Mutating a minibinder against a Gilvibacter DUF2147 protein

The target is a DUF2147 domain-containing protein from Gilvibacter.

Target sequence: MKRRSLLFTVLFLLTHVVLTAQNSGKGPDAVLGRYWTPTKNAKIEIYKEGAKYYGKTVWTERSGVDTLNPDPKKRNQSLLGLVFLTDFTYDDGKYVDGQIYDPQNGNIYSCKMWLEPDGDLKARGYIGISLFGRTEVFEKIEE

Starting binder sequence: DELYDEEDLDDEEFEFLEAYKKVDRKEVMREVKEIFKEEFPGKKLKDPKELFSGEIAEKILARLKKENPGAAAYHALLMVKLANGEDVEELLQ

Folding the sequences together gives this model.
């Protein structure tokens, strides 16, 4: 990152940039960004609105619509742009109290998420308690 | 069970698992029915499976989590089985 002998003037500018980059790479907002779905047939984007975190589909290998949605009025809406991760709150290193919607069966599950050290996102969907949940891995997209 | 690994469970999940291993399943069913009567006085079930789905199940589970974690885990397991379309009729007796 830095060269020792060239640090005086450049360090002042690099220190500002490094601190900004380090701050943006830490804390609750480390989850923001794009990820592959487990089957690699779509990309998702995690974003923040207010104090809560959300996830939407931003690319799909094949076009499709949300035909199994429990709301008949939504069944012709595109899977591209579908917000399917909703209302997550950051708490002590995890994203909790959120929901995951599965368009393959039309069901909504309780969900918690967390980042692995390599930057991958794990999401555990469950009914009732998370003990009997299922964990999916969304691979980080480095761009 | 493929749904979890003890090394990957957080502390809360592990506590539920350990309590779940010790439950008397018939006693859980009695407790679930008692909670239903207390939380929904005068309400009649159309089907016993209603104790394990929707708003009724959520209120029962919320109370069980506070009072009896092992019963909460068993109740939640039946919620999962029912949601997955498994036949739970024998377990409801």
């Amino acid at each position: 990152m830095k060269r020792r002998s060239l640090l005086f003037t450049v360090l002042f500018l690099l220190t500002h940039v490094v601190l900004t980059a380090q701050n943006s790479g830490k804390g609750p907002d480390a989850v923001l960004g794009r990820y592959w779905t487990p089957t690699k047939n779509a990309k998702i984007e995690i974003y923040k609105e207010g104090a809560k975190y959300y996830g939407k589909t931003v690319w799909t290998e094949r076009s499709g619509v949300d035909t199994l949605n429990p709301d008949p009025k939504k069944r012709n809406q595109s899977l591209l742009g579908l917000v399917f991760l909703t209302d997550f709150t950051y708490d002590d290193g995890k994203y909790v109290d959120g929901q995951i919607y599965d368009p393959q069966n039309g069901n909504i599950y309780s969900c918690k998420m967390w980042l692995e050290p390599d930057g991958d996102l794990k999401a555990r969907g469950y009914i009732g308690i998370s003990l009997f949940g299922r964990t999916e891995v969304f691979e980080k997209i480095e761009e | 069970d493929e749904l979890y690994d003890e090394e990957d469970l957080d502390d809360e999940e592990f506590e539920f698992l350990e309590a779940y291993k010790k439950v008397d399943r018939k006693e859980v069913m009695r407790e679930v029915k008692e909670i239903f009567k207390e939380e929904f006085p005068g309400k009649k079930l159309k089907d016993p499976k209603e104790l394990f789905s929707g708003e009724i199940a959520e209120k029962i589970l919320a109370r069980l989590k506070k009072e009896n974690p092992g019963a909460a885990a068993y109740h939640a397991l039946l919620m999962v089985k029912l949601a997955n379309g498994e036949d739970v009729e024998e377990l409801l007796q």

All structures and binding effects here are computed rather than measured, so they may be mistaken.

The first design makes Glu13Arg in the binder's first helix, where glutamate forms salt bridges with target Lys112 and Arg124, hydrogen bonds to Ser130, and rests against Ser130 and Leu131. Against the starting sequence, the predicted advantage goes to the original by a wide margin. No reliable bound arrangement emerges, probably because arginine brings positive charge up against two positive side chains.

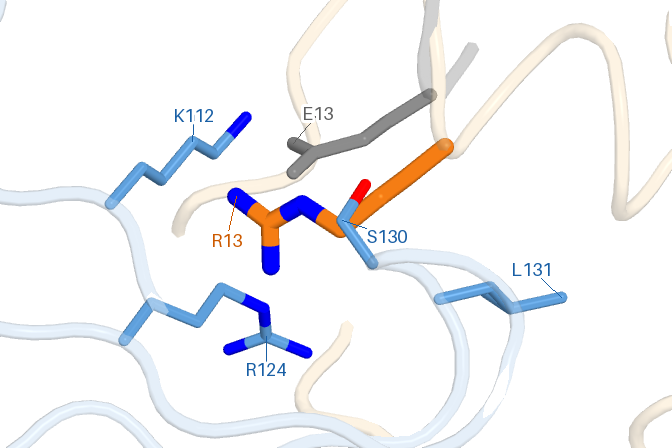
Glu13Arg, with the old side chain gray, the new one orange, and target Lys112, Arg124, Ser130 and Leu131 blue. These views use one predicted model apiece and draw its polar contacts as dashes; the description keeps to bonds found in a majority of the models.

Back on the starting sequence, Ala76Gln changes a helix 5 residue that sits against target Ile129. This mutation is predicted to strongly disfavor binding. The binder cannot be placed with confidence, suggesting that a longer, polar side chain fits poorly beside the isoleucine.

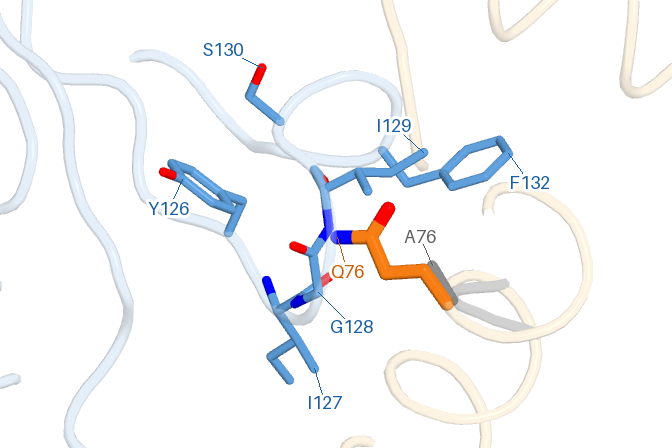
Ala76Gln overlaid on the earlier pose, with target Tyr126 through Ser130 and Phe132.

Ala76Phe offers target Ile129 an aromatic ring in place of the same methyl group. With it, the binder is expected to bind far less avidly. Again there is no convincing complex. Since phenylalanine is hydrophobic, size looks like the shared problem.

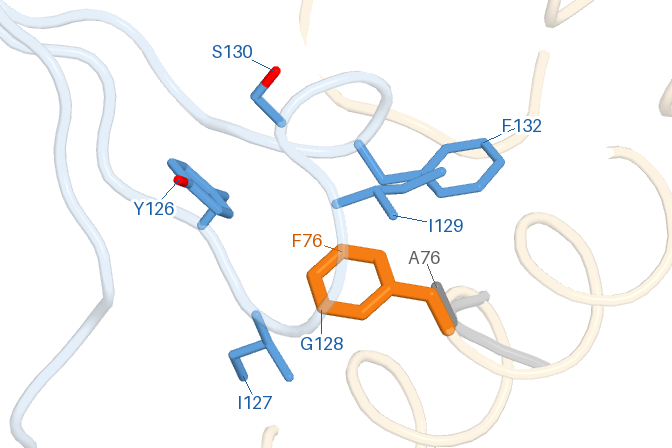
Ala76Phe overlaid on the earlier pose, with target Tyr126 through Ser130 and Phe132.

One turn earlier in the helix, Ala73Trp replaces an alanine that only grazes target Ile129 and Phe132. This sequence is predicted to bind much more loosely. Its placement is uncertain, and the light contact apparently did not mean there was room for an indole.

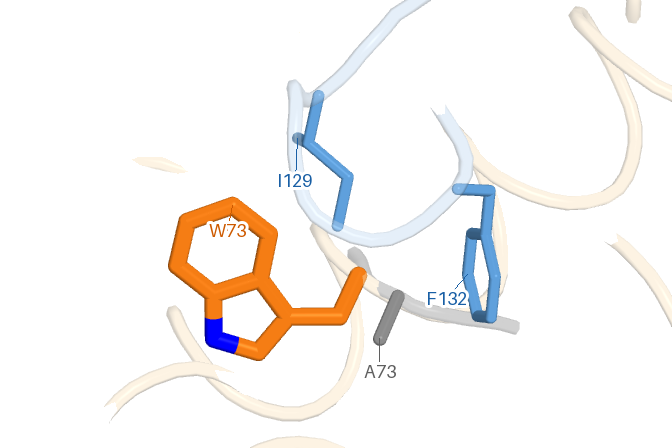
Ala73Trp overlaid on the earlier pose, beside target Ile129 and Phe132.

Lys65Phe, in helix 4, replaces a lysine that hydrogen bonds to the backbone of target Gly128. The computed comparison heavily favors the best design so far. The ring lies against target Ile129 and the hydrogen bond is gone. A rigid aromatic group may sit awkwardly on this loop, though the contacts alone do not explain so large a drop.

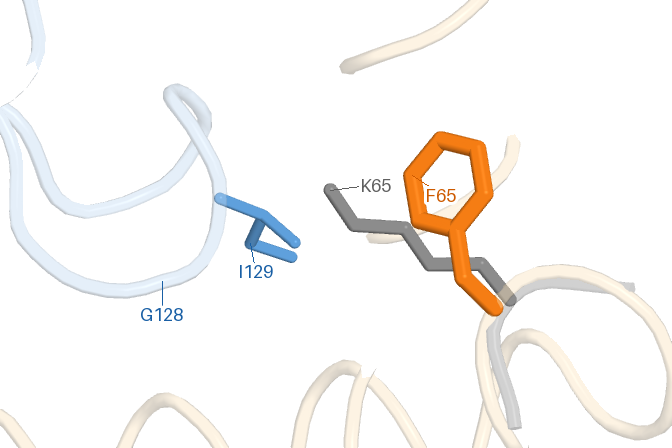
Lys65Phe beside target Gly128 and Ile129.

Met79Arg changes a helix 5 residue that leans on target Ile127. Its predicted influence on binding is about neutral, and it is not kept. Arginine still touches Ile127, although binder Val80 no longer does. Its long carbon stem plausibly stands in for methionine.

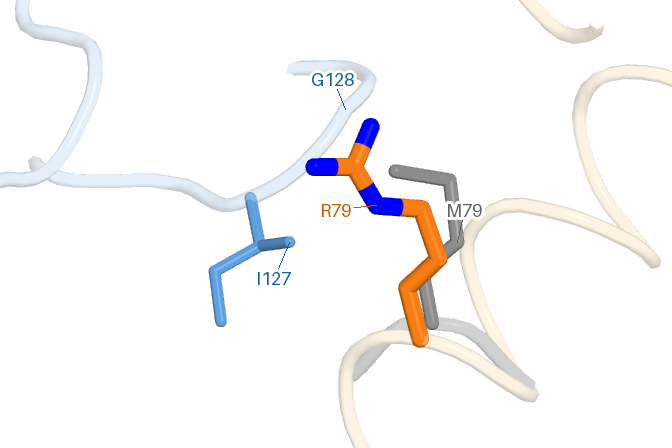
Met79Arg beside target Ile127 and Gly128.

Glu13Leu puts a hydrophobic residue in place of the glutamate that engages target Lys112, Arg124, Ser130 and Leu131. With leucine, modelling suggests much less avid binding. No dependable pose is found, so simply removing the acid, with its salt bridges and hydrogen bond, seems to be very costly.

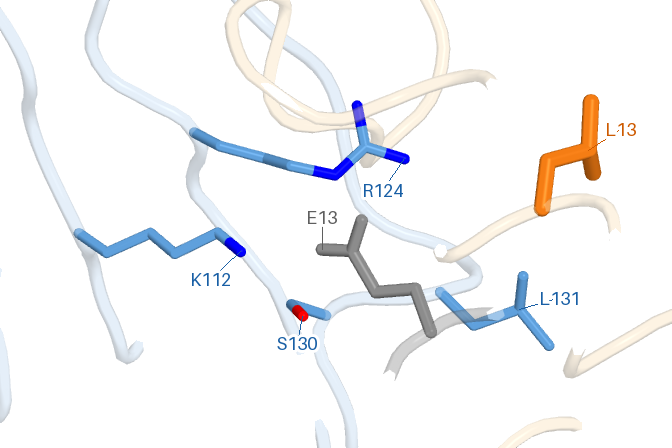
Glu13Leu overlaid on the earlier pose, with target Lys112, Arg124, Ser130 and Leu131.

Ala76Trp returns to the alanine against target Ile129. The resulting sequence is predicted to bind far more loosely. Like the glutamine and phenylalanine versions, it has no well-defined complex, which suggests that the target loop comes too close for a large side chain.

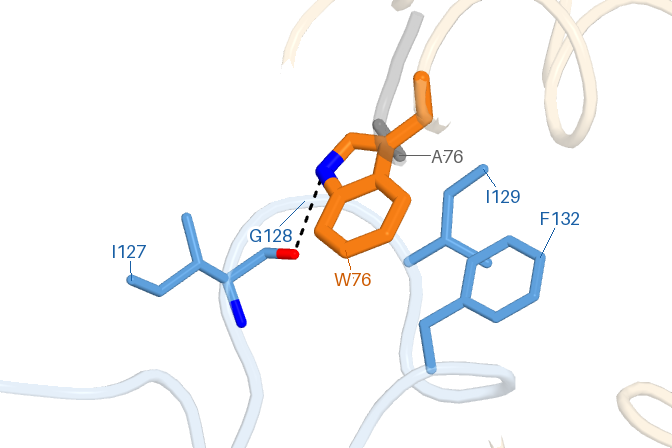
Ala76Trp among target Ile127, Gly128, Ile129 and Phe132.

Met79Asn swaps the methionine on target Ile127 for a short amide. Compared with the best design so far, the variant is at a predicted disadvantage. Asparagine still reaches Ile127, and binder Asp8 gains a salt bridge to target Lys122. The likely shortfall is nonpolar surface, which methionine and arginine both offer more of.

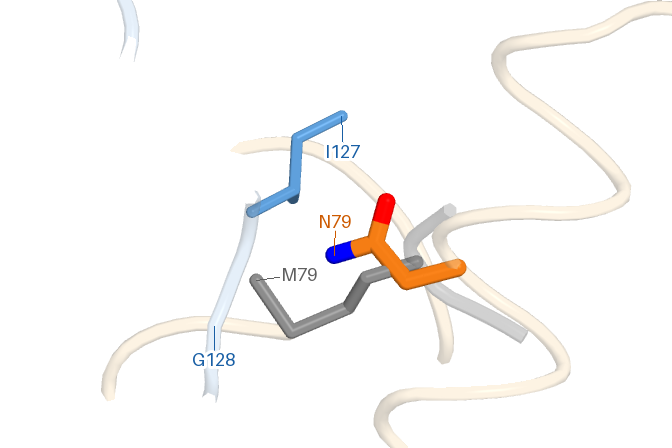
Met79Asn beside target Ile127 and Gly128.

Val80Leu enlarges the neighboring helix 5 residue, which also touches target Ile127. The mutation is computed to disfavor binding. Leucine contacts target Tyr109, Ile127 and Phe132, while binder Tyr20, Ala83 and Asn84 pick up target Phe132, Asn107 and Tyr109, respectively. However, binder Asp10 loses its salt bridge to target Lys94, and binder Glu13 loses target Arg124 and Leu131. The extra bulk may shift the binder at the expense of its acidic patch.

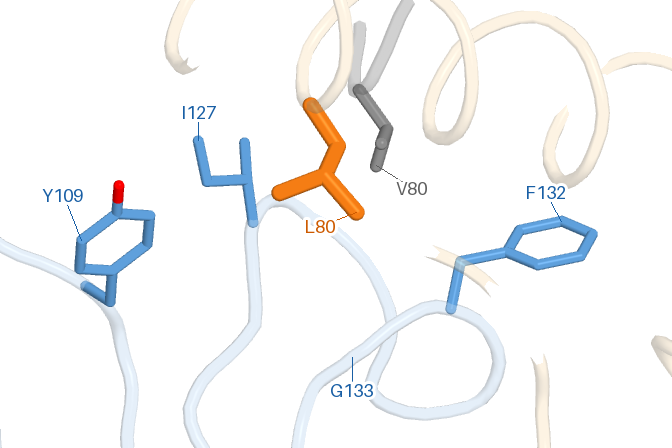
Val80Leu with target Tyr109, Ile127, Phe132 and Gly133.

Leu3Tyr alters the binder's N-terminal loop where it meets target Phe132. With tyrosine, the binder is expected to bind much as before, so leucine stays. The ring keeps the Phe132 contact, apparently an even trade, and binder Met79 adds one with target Gly128.

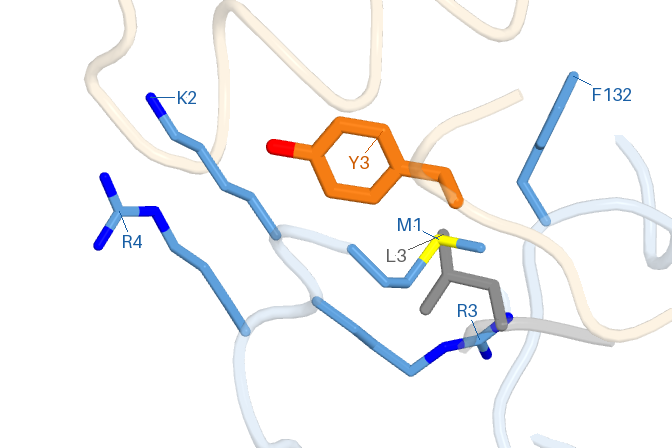
Leu3Tyr, with the old binder overlaid on the new pose, beside target Met1 through Arg4 and Phe132.

Leu77Gly removes a helix 5 side chain that lies against target Phe132. The glycine sequence is predicted to bind more loosely. Position 77 now hardly reaches Phe132, and new contacts from binder Tyr20 to that ring and binder Asp8 to target Lys122 do not compensate. Lost hydrophobic packing is the likely cause, and glycine may also weaken the helix.

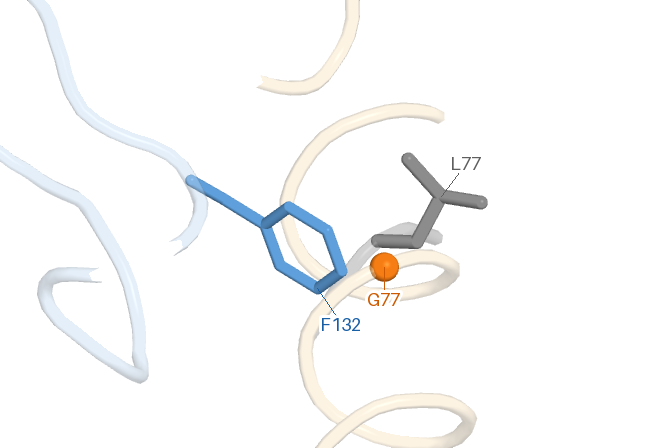
Leu77Gly beside target Phe132.

Phe16Arg replaces a helix 1 ring resting on target Ile129. The predicted advantage lies firmly with the best design so far, still the starting sequence. The variant has no trustworthy docked structure, probably because a charged group is a poor substitute for the ring covering this isoleucine.

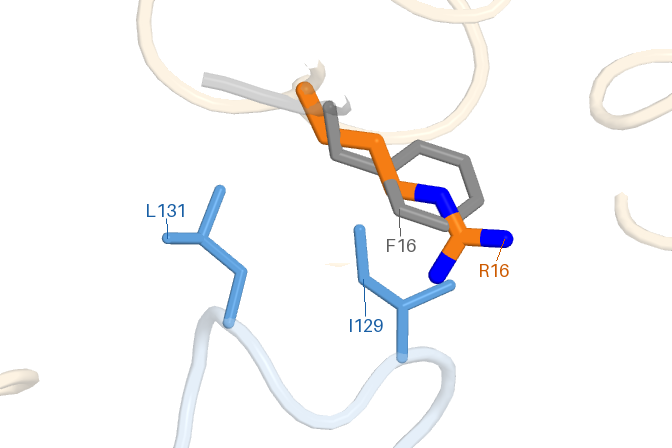
Phe16Arg beside target Ile129 and Leu131.

Glu13Asp shortens by one carbon the acid that contacts target Lys112, Arg124, Ser130 and Leu131. This mutation is predicted to favor binding and is carried forward. Aspartate gives up the Arg124 salt bridge, keeps the other contacts and adds a hydrogen bond to the Leu131 backbone. Binder Asp8 also settles against target Trp114 and forms a salt bridge with Lys122. The shorter acid may draw the target loop closer while preserving the charge that arginine and leucine lacked.

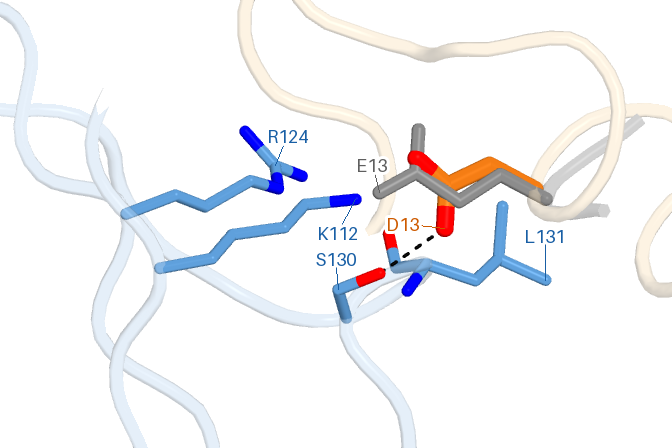
Glu13Asp with target Lys112, Arg124, Ser130 and Leu131.

On the Asp13 background, Lys65Leu replaces the lysine that hydrogen bonds to the target's Gly128 backbone. With leucine, the binder is expected to bind more avidly, making this the best design so far. Leucine only brushes target Ile129, and binder Leu61 loses its contact there. Elsewhere, the backbone of binder Tyr4 gains a hydrogen bond to target Arg124, and binder Asp5 touches target Thr135 and hydrogen bonds to its backbone. The lysine's hydrogen bond thus seems dispensable. Leucine may let the binder seat better than phenylalanine did, but the two were tried on different backgrounds, and the local contacts do not explain the gain.

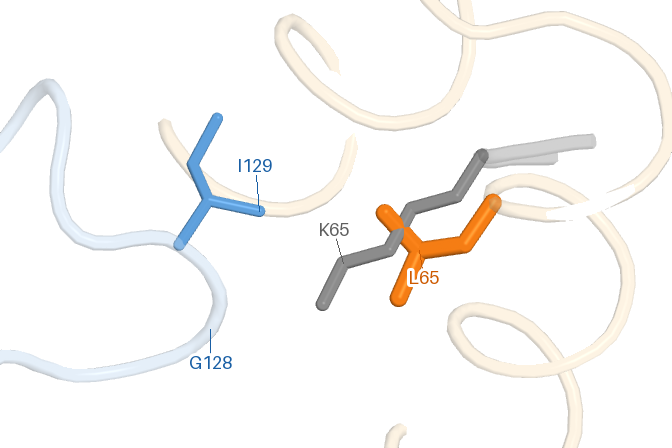
Lys65Leu beside target Gly128 and Ile129.

Leu3Trp is made on the double mutant, where the loop leucine touches both target Leu131 and Phe132. The tryptophan sequence is predicted to bind more loosely and is dropped. The indole keeps only Phe132, while binder Tyr4 loses its hydrogen bond to target Arg124 and its packing against Arg134, and binder Asp5 loses its hydrogen bond to target Thr135. Tyrosine was tolerated earlier, so the still larger ring may be displacing the binder's loop.

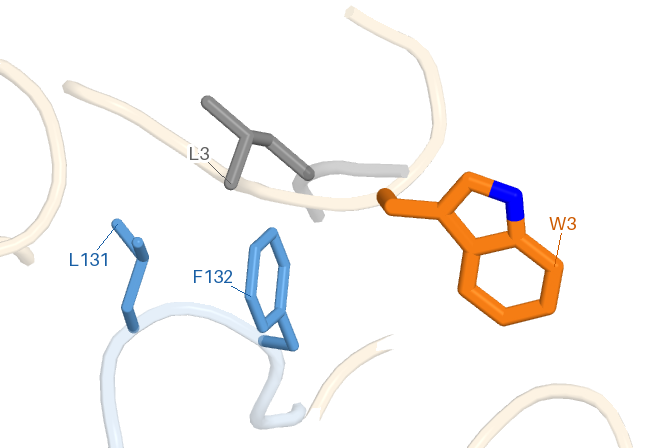
Leu3Trp beside target Leu131 and Phe132.

The best design overall carries Glu13Asp and Lys65Leu. It is predicted to bind better than the start, and its interface is modelled with confidence.

Final binder sequence: DELYDEEDLDDEDFEFLEAYKKVDRKEVMREVKEIFKEEFPGKKLKDPKELFSGEIAEKILARLLKENPGAAAYHALLMVKLANGEDVEELLQ

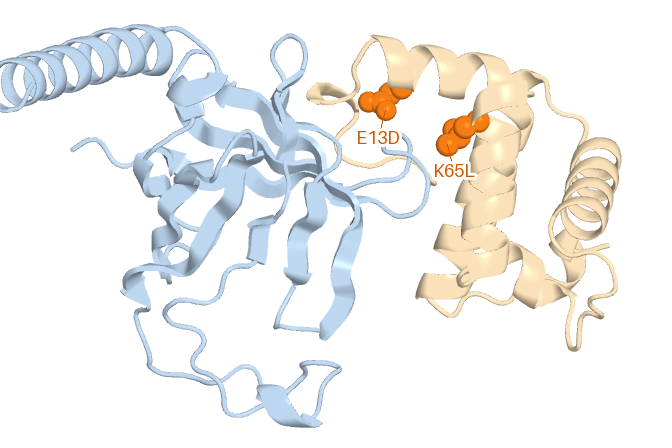
The final complex, with the target pale blue, the binder pale orange, and the Glu13Asp and Lys65Leu side chains as orange spheres.

The predictions favor a binder that fits closely around the target's hydrophobic loop from Ile127 to Phe132. Binder Phe16 and a small Ala76 meet target Ile129, binder Met79 and Val80 cover target Ile127, and binder leucines 3, 9, 17 and 77 share target Leu131 and Phe132. Binder position 79 appears to need a long side chain with nonpolar surface, and leucine does best of the residues tried at 65.

Beside that loop, the predictions favor acids facing the target's lysines. Binder Asp13 pairs with target Lys112 while hydrogen bonding to Ser130 and the Leu131 backbone, and binder Asp8 and Asp10 pair with target Lys122 and Lys112. The changes to avoid in the binder are loss of the acid at 13, arginine at 16, added bulk at 73, 76 or 80, glycine at 77, asparagine at 79, phenylalanine at 65 and tryptophan at 3.